# An antibody Fv against a Selenomonas ruminantium excisionase-family protein

The target is a DNA binding domain-containing protein of the excisionase family, from Selenomonas ruminantium.

Target sequence: MKVEKNILTVAEAACILSCSPHVIYRLIHSNALGAFKDAEGRPWRIPESCIKDYVASRMSNATSLK

Starting Fv, numbered sequentially along each chain: VH: EVQLQQSGGELAKPGASVKMSCKSSGYTFTDDIMHWAKQAAGAGLEWIGYIIPDIDYTAYNAAFKGKATLAADKSSSTAYMAAAALTSEDSAVYYCARDPGESESYWGQGTTLTVSS VL: DVLMTQAPLTLPVSLGDQASISCRSSQALDNLFIDDDLEWYLQKPGQSPALLIYKVSNRASGVPDRFSGSGSGTDFTLKISRVEAEDLGVYYCFQGNTDPLTFGGGTKLEIK

Folding the sequences together gives this model.
């Protein structure tokens, strides 16, 4: 049995990042947060690794800002 | 040009239901988020909820859960808000507003609902 | 729920004055991952609301540079450097960070 990857819904990602689901939707559409769909009209699927990449990008940018 | 055209004013009796519409043009309806807000006469704005038509996702202010139902028809680029079990406290102007995420926001002209007492 | 409190409720000014409107949230809007999604709207008499400022300090398209937004954490401010007659109406702040999304109670800008 393979270890299941953590793949999140928009609502689950919003819970992790402590924001409204509409914010997650905006991040996906701006390409700031990686996600995919199986087909048009299907829910966005957000791999946990994409969440981690987003957080890493935020922390790097925050460190470099004045 | 982006436009949001809301349906005409409504007169309703207590206990009735109403369904109002918000037809969009000038942008890709399925790529956006539609918010709804209430403004009773002489009052401020109150957020009702939003719908994300692309994924058929809705979120509601708890105060409107059970009162309001949001829906969208992608083929007609039209969002809907239904309100049930009407009372005089539901009399208000109801706005739809496109959520652009960034530099622009577009609001419909409002739909006036009057619930007779 | 994040409560948005505006002050003053009514702001009488003379044309050409500077105006300042406060908006305070009951908790910080941002976190380590998500910036403040604090917006300002103007509803002119008889009109639908219109966006003035998004993400605290960015002017929406077509908004004159006499409007400026600032703030962080729980304290946010909208300033109008020189009030003009077309600036009359009710100003609302709005937070888009956390459900339920919430408006402030409004500040009515009126000419003395």

All structures and binding effects described here are computed predictions, and none comes from a measurement.

## Around H22 and the first light-chain loop

Is heavy Y50T with light L101T expected to increase affinity? No, a decrease is expected, so the starting design remains the incumbent. Heavy Y50 packs on the target's H22 and hydrogen-bonds to S20 and the H22 backbone, while light L101 also leans on H22. The threonines, probably too short, give up nearly all of this. (Throughout, residues not marked heavy or light are the target's.)

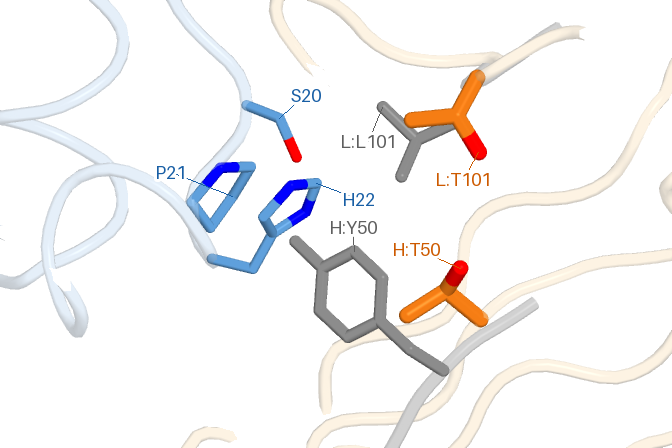
Heavy Y50T and light L101T beside S20, P21 and H22, with old side chains gray, new ones orange and target residues blue. The close-ups each come from a single predicted structure, whose polar contacts are dashed; the text counts only contacts that most of the models share.

What does light D35W with light N97M do to predicted binding? It impairs it severely. Originally, light D35 forms a salt bridge with R58, and light N97 bonds to S20 backbone to backbone. The mutant has no reliable modelled pose, so lost charge and added bulk are only suspects.

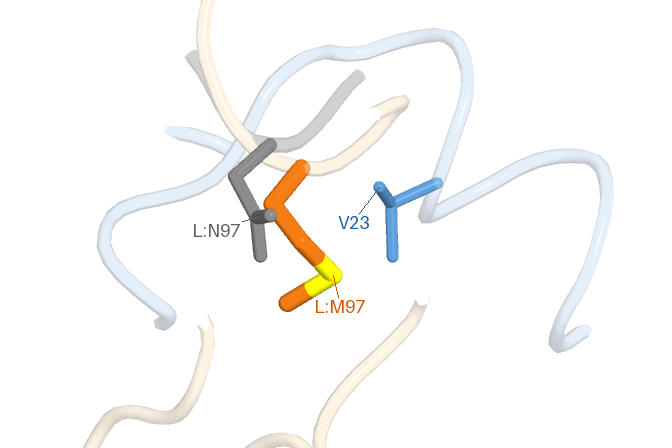
Light N97M near the target's V23.

Is light L32R with light D35G a predicted improvement over the incumbent? No, it is a large step backward, again without a dependable pose. In the incumbent, R58 meets the light L32 backbone and the light D35 carboxylate. Removing that acid and adding a positive charge plausibly makes the loop unwelcoming to an arginine.

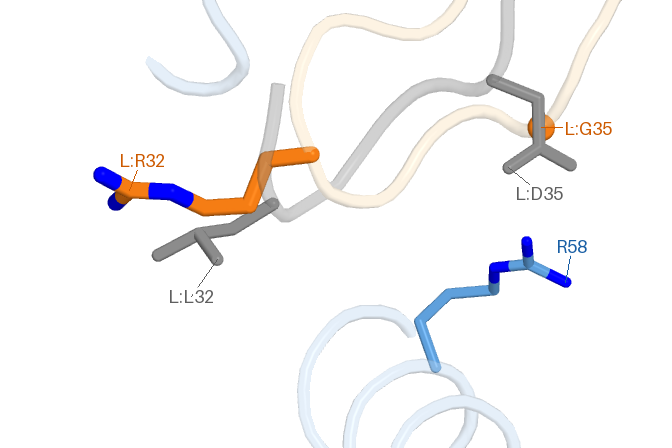
Light L32R and light D35G with the target's R58.

## The face bearing H22, Y25 and R26

Would heavy D99E with heavy P100E be predicted to bind better or worse? Better, and this mutant becomes the incumbent. Heavy E99 keeps the aspartate's hydrogen bond to H22, along with its packing and salt bridge with R26. Heavy position 100 makes no lasting contact before or after, though heavy I55 gains packing on Y25. A longer acid or a proline-free loop may fit more comfortably, but the contacts do not settle the cause.

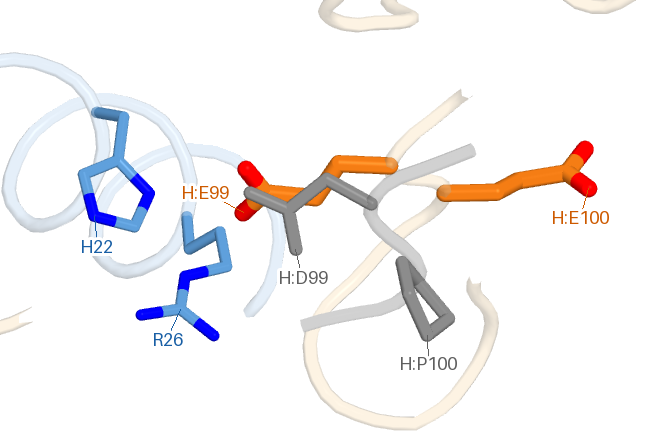
Heavy D99E and heavy P100E with the target's H22 and R26.

How does heavy I52N with light L32Q fare in the predictions? It fares worse. Heavy N52 still packs on Y25 and adds a hydrogen bond to it, but heavy D54 loses its hold on Y25 and W44. Light Q32 only grazes R58, without the leucine's backbone hydrogen bond. The new polar contact appears not to repay these losses.

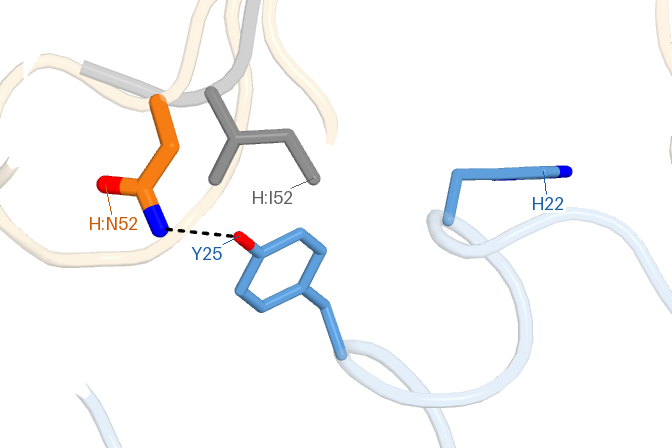
Heavy I52N beside the target's H22 and Y25.

Is heavy G101E with light L101H predicted to be affinity-enhancing, affinity-reducing or neutral? Affinity-reducing. Heavy E101 packs on H29, where the glycine only brushed R26, but light H101 gives up the leucine's packing on H22. The pose shifts and heavy Y50 rearranges its hydrogen bonds. Both polar replacements for light L101 loosen its contact with H22, which suggests that leucine suits the spot.

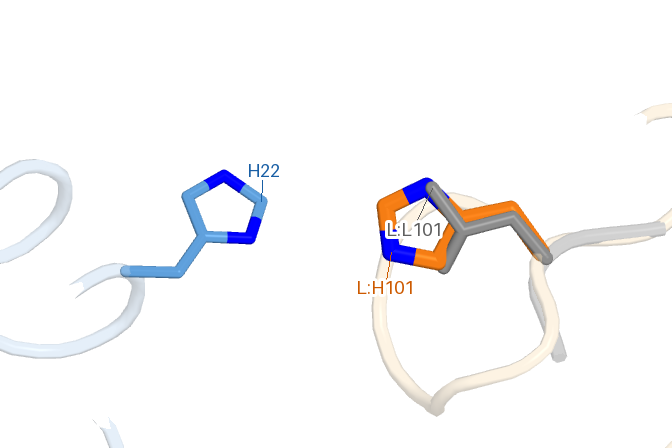
Light L101H beside the target's H22, with the old binder laid onto the new pose.

Should heavy D31S with light D35Q be expected to raise affinity? No, it is expected to fall. Heavy S31 keeps the aspartate's packing on Y25 but not on H29. Light Q35 rests against R58 without the charge for a salt bridge, and light L32 loses its backbone bond there. Light K55 also comes close to the like-charged R26. Shedding acids probably suits this basic surface poorly.

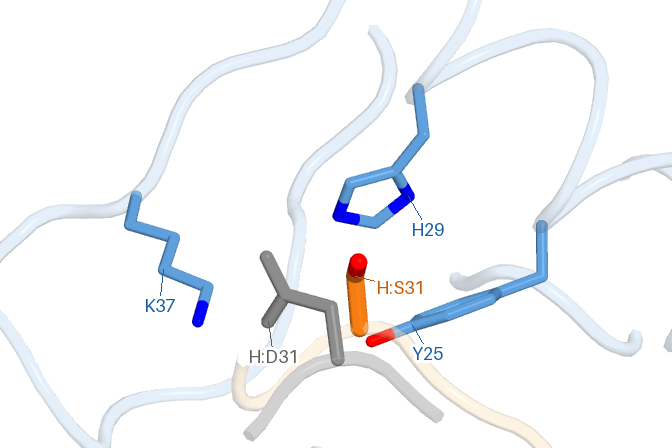
Heavy D31S with the target's Y25, H29 and K37.

How does heavy S105I with light G96A affect modelled binding? It enhances it, and both substitutions carry forward. Heavy I105 just reaches R26, which the serine did not steadily contact. Light A96 trades the glycine's backbone hydrogen bond to H22 for glancing contacts with H22, V23 and R26.

The gain may come from elsewhere: heavy D31 forms a salt bridge with K37, heavy I52 packs on P21 and heavy E99 packs on H22. Heavy Y50 loses its hydrogen bonds to S20 and the H22 backbone, so these seem dispensable.

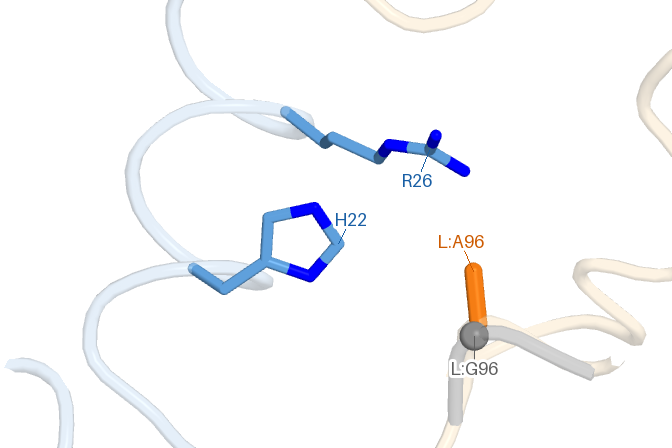
Light G96A near the target's H22 and R26, with the old binder laid onto the new pose.

## The basic residues K37, R58 and R26

Does heavy D31E with light D35T improve on the incumbent in the model? No, it is a step backward. Heavy D31 packs on K37 and W44 and pairs with the K37 charge, whereas the glutamate finds no stable contact, so an acid's length seems to matter here. Light T35 also forfeits the R58 salt bridge.

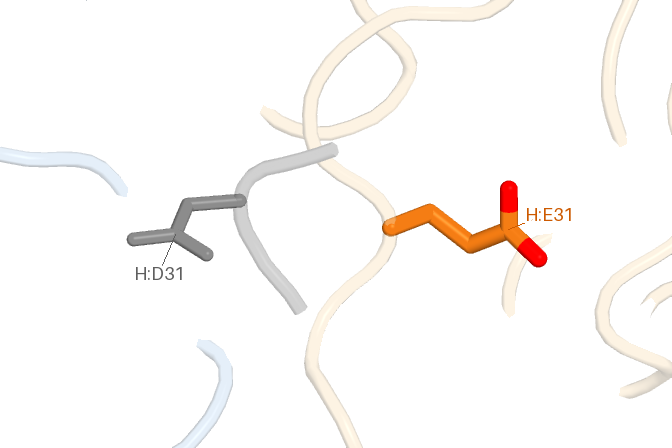
Heavy D31E, with the old binder laid onto the new pose and no target residue close enough to draw.

Made on the present incumbent, would light L32R with light D35G be expected to bind better or worse? Worse, and this time the pose can be read. Light R32 loses the leucine's packing on M59 and backbone bond to R58, and light G35 scarcely reaches R58. The light N31 backbone lets go of R58 too, consistent with the loop releasing that arginine.

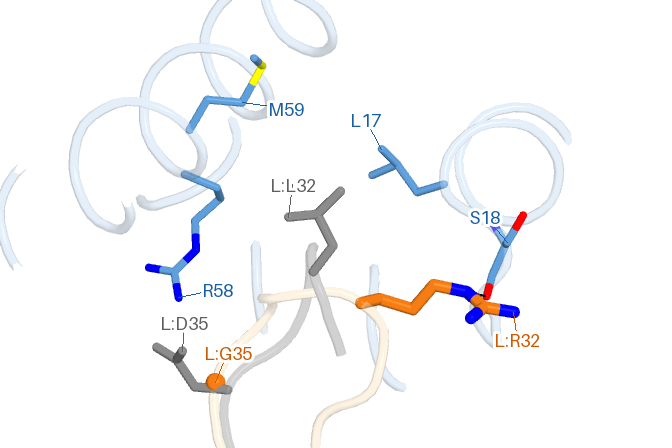
Light L32R and light D35G with the target's L17, S18, R58 and M59.

How is heavy E102D with light D35T predicted to fare? It fares worse. The shorter heavy D102 still packs on R26, although heavy E100 loses a backbone hydrogen bond it now makes to H29. Light T35 again cannot form the R58 salt bridge. That recurring loss is the likelier cause, but no mutant changes light D35 alone.

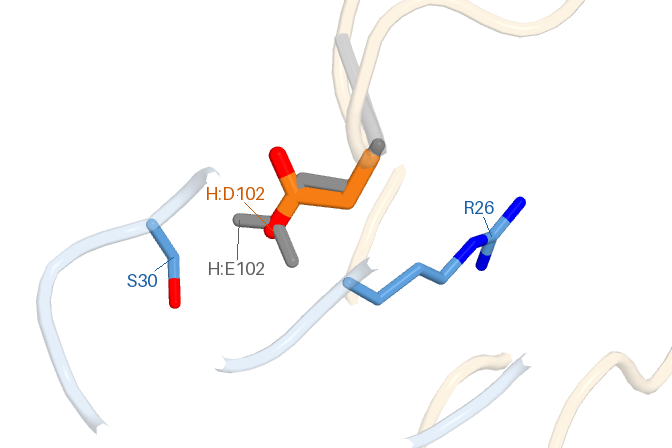
Heavy E102D beside the target's R26 and S30.

Does the model class heavy E102Q with light A96V as enhancing, reducing or neutral? Neutral, and the incumbent stays. Heavy Q102 packs on R26 as the glutamate did, suggesting that charge is optional there. Light V96 turns the alanine's glancing contacts with H22 and R26 into real packing, with no net benefit for the pair.

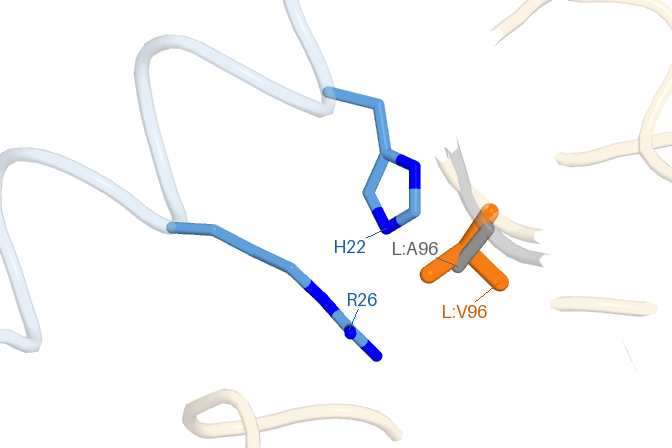
Light A96V against the target's H22 and R26.

## The flanking loops and the center between them

Is heavy T30V with light L32I expected to increase affinity? No change is expected. Heavy V30 packs on E40 and G41, where the threonine only skimmed K37 and E40. Light I32 loses M59 but keeps the backbone bond to R58. Glutamine and arginine both lost that bond, so a nonpolar side chain may help position this backbone.

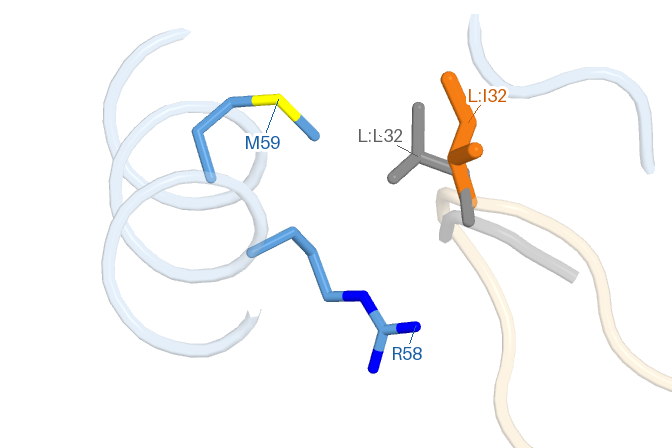
Light L32I with the target's R58 and M59.

What do heavy E100P and light A96G, both returns to starting residues, do to predicted binding? They impair it. The backbone bond at heavy position 100 moves from H29 to R26, and light G96 regains its bond to H22. The pose shifts, restoring heavy Y50's old hydrogen bonds but losing the contacts of heavy D31 with K37, heavy I52 with P21 and heavy E99's packing on H22. At least one of the replaced residues probably supports the incumbent's arrangement.

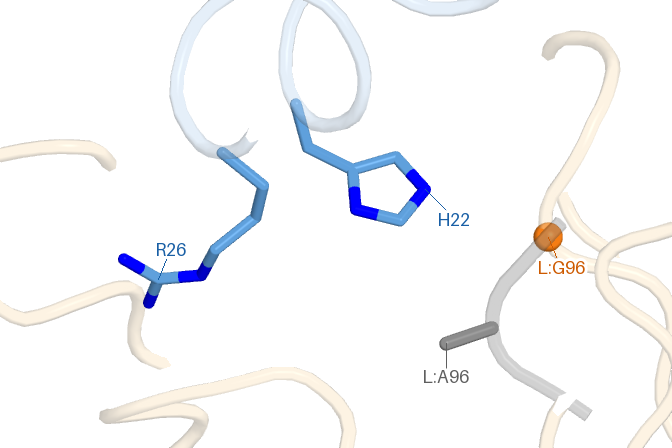
Light A96G beside the target's H22 and R26.

Is heavy T30D with light I34N a computed improvement? No, it is on par, and neither substitution is kept. Heavy D30 gains a salt bridge with K37, and light N34 packs on V23 as the isoleucine did. Meanwhile, backbone bonds from heavy E100 to H29 and from light F33 to R58 disappear, so gains and losses may cancel.

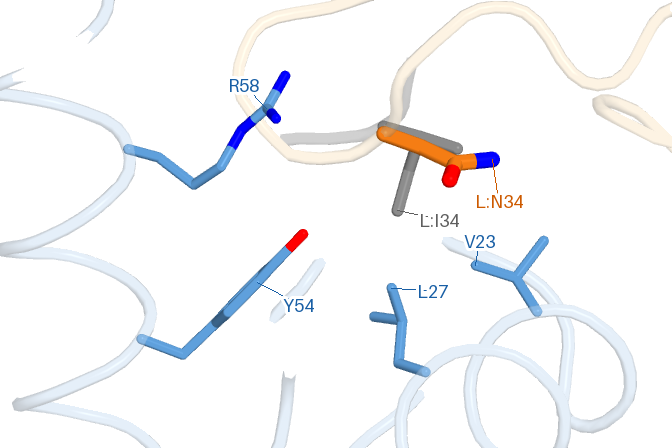
Light I34N with the target's V23, L27, Y54 and R58.

Would heavy D54E with light F33L be predicted to bind better or worse? Better, making it the new incumbent. Heavy D54 has only marginal contacts by now, while the longer glutamate hydrogen-bonds to Y25, forms a salt bridge with K37 and packs on R42 and P43. Light L33 keeps the phenylalanine's packing on L17 and V55 and its backbone bonds to Y54 and R58. It adds packing on R58, though light L32 slips off M59. The glutamate's reach is an appealing explanation, but the substitutions are only tested together.

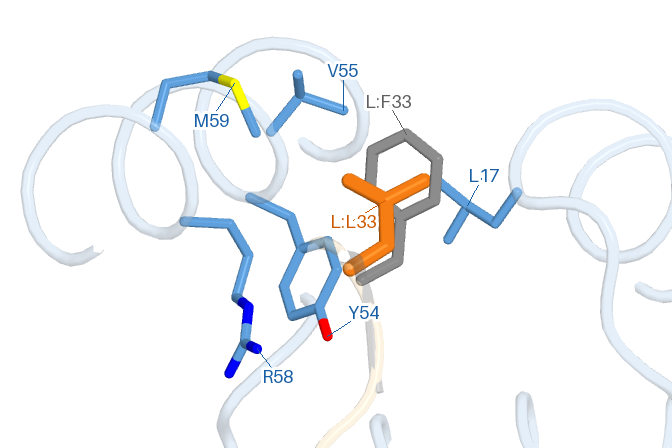
Light F33L among the target's L17, Y54, V55, R58 and M59.

## The whole interface

The best design overall carries heavy D54E, D99E, P100E and S105I, with light F33L and G96A. It has a confidently modelled interface and is predicted to bind far better than the start.

Final sequence: VH: EVQLQQSGGELAKPGASVKMSCKSSGYTFTDDIMHWAKQAAGAGLEWIGYIIPEIDYTAYNAAFKGKATLAADKSSSTAYMAAAALTSEDSAVYYCAREEGESEIYWGQGTTLTVSS VL: DVLMTQAPLTLPVSLGDQASISCRSSQALDNLLIDDDLEWYLQKPGQSPALLIYKVSNRASGVPDRFSGSGSGTDFTLKISRVEAEDLGVYYCFQANTDPLTFGGGTKLEIK

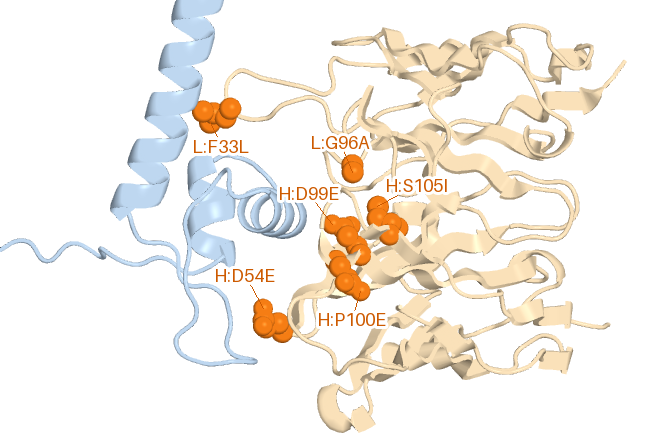
The final complex, with the target pale blue, the binder pale orange and side chains that differ from the start as orange spheres.

The predictions favor acids placed to meet the target's basic residues: heavy E99 with light D37 and E39 at R26, heavy E54 at K37, and light D35 at R58. Length matters by position, with glutamate favored at heavy 54 and 99 and aspartate at heavy 31, although all of this evidence comes from paired substitutions.

They also favor aromatic or aliphatic cover for P21, H22 and Y25, supplied by heavy I33, Y50, I52 and Y57. Light positions 32 and 33 suit nonpolar side chains, with their backbones bonded to R58 and light L33 lying on L17 and V55. Light 96 suits alanine or valine.

The predictions argue against removing light D35, shrinking heavy Y50, or putting polar residues at light 32 or 101. Extra contacts at heavy 30 bring no net predicted gain in the pairs tested, so a new contact should be weighed against what the rest of the interface gives up.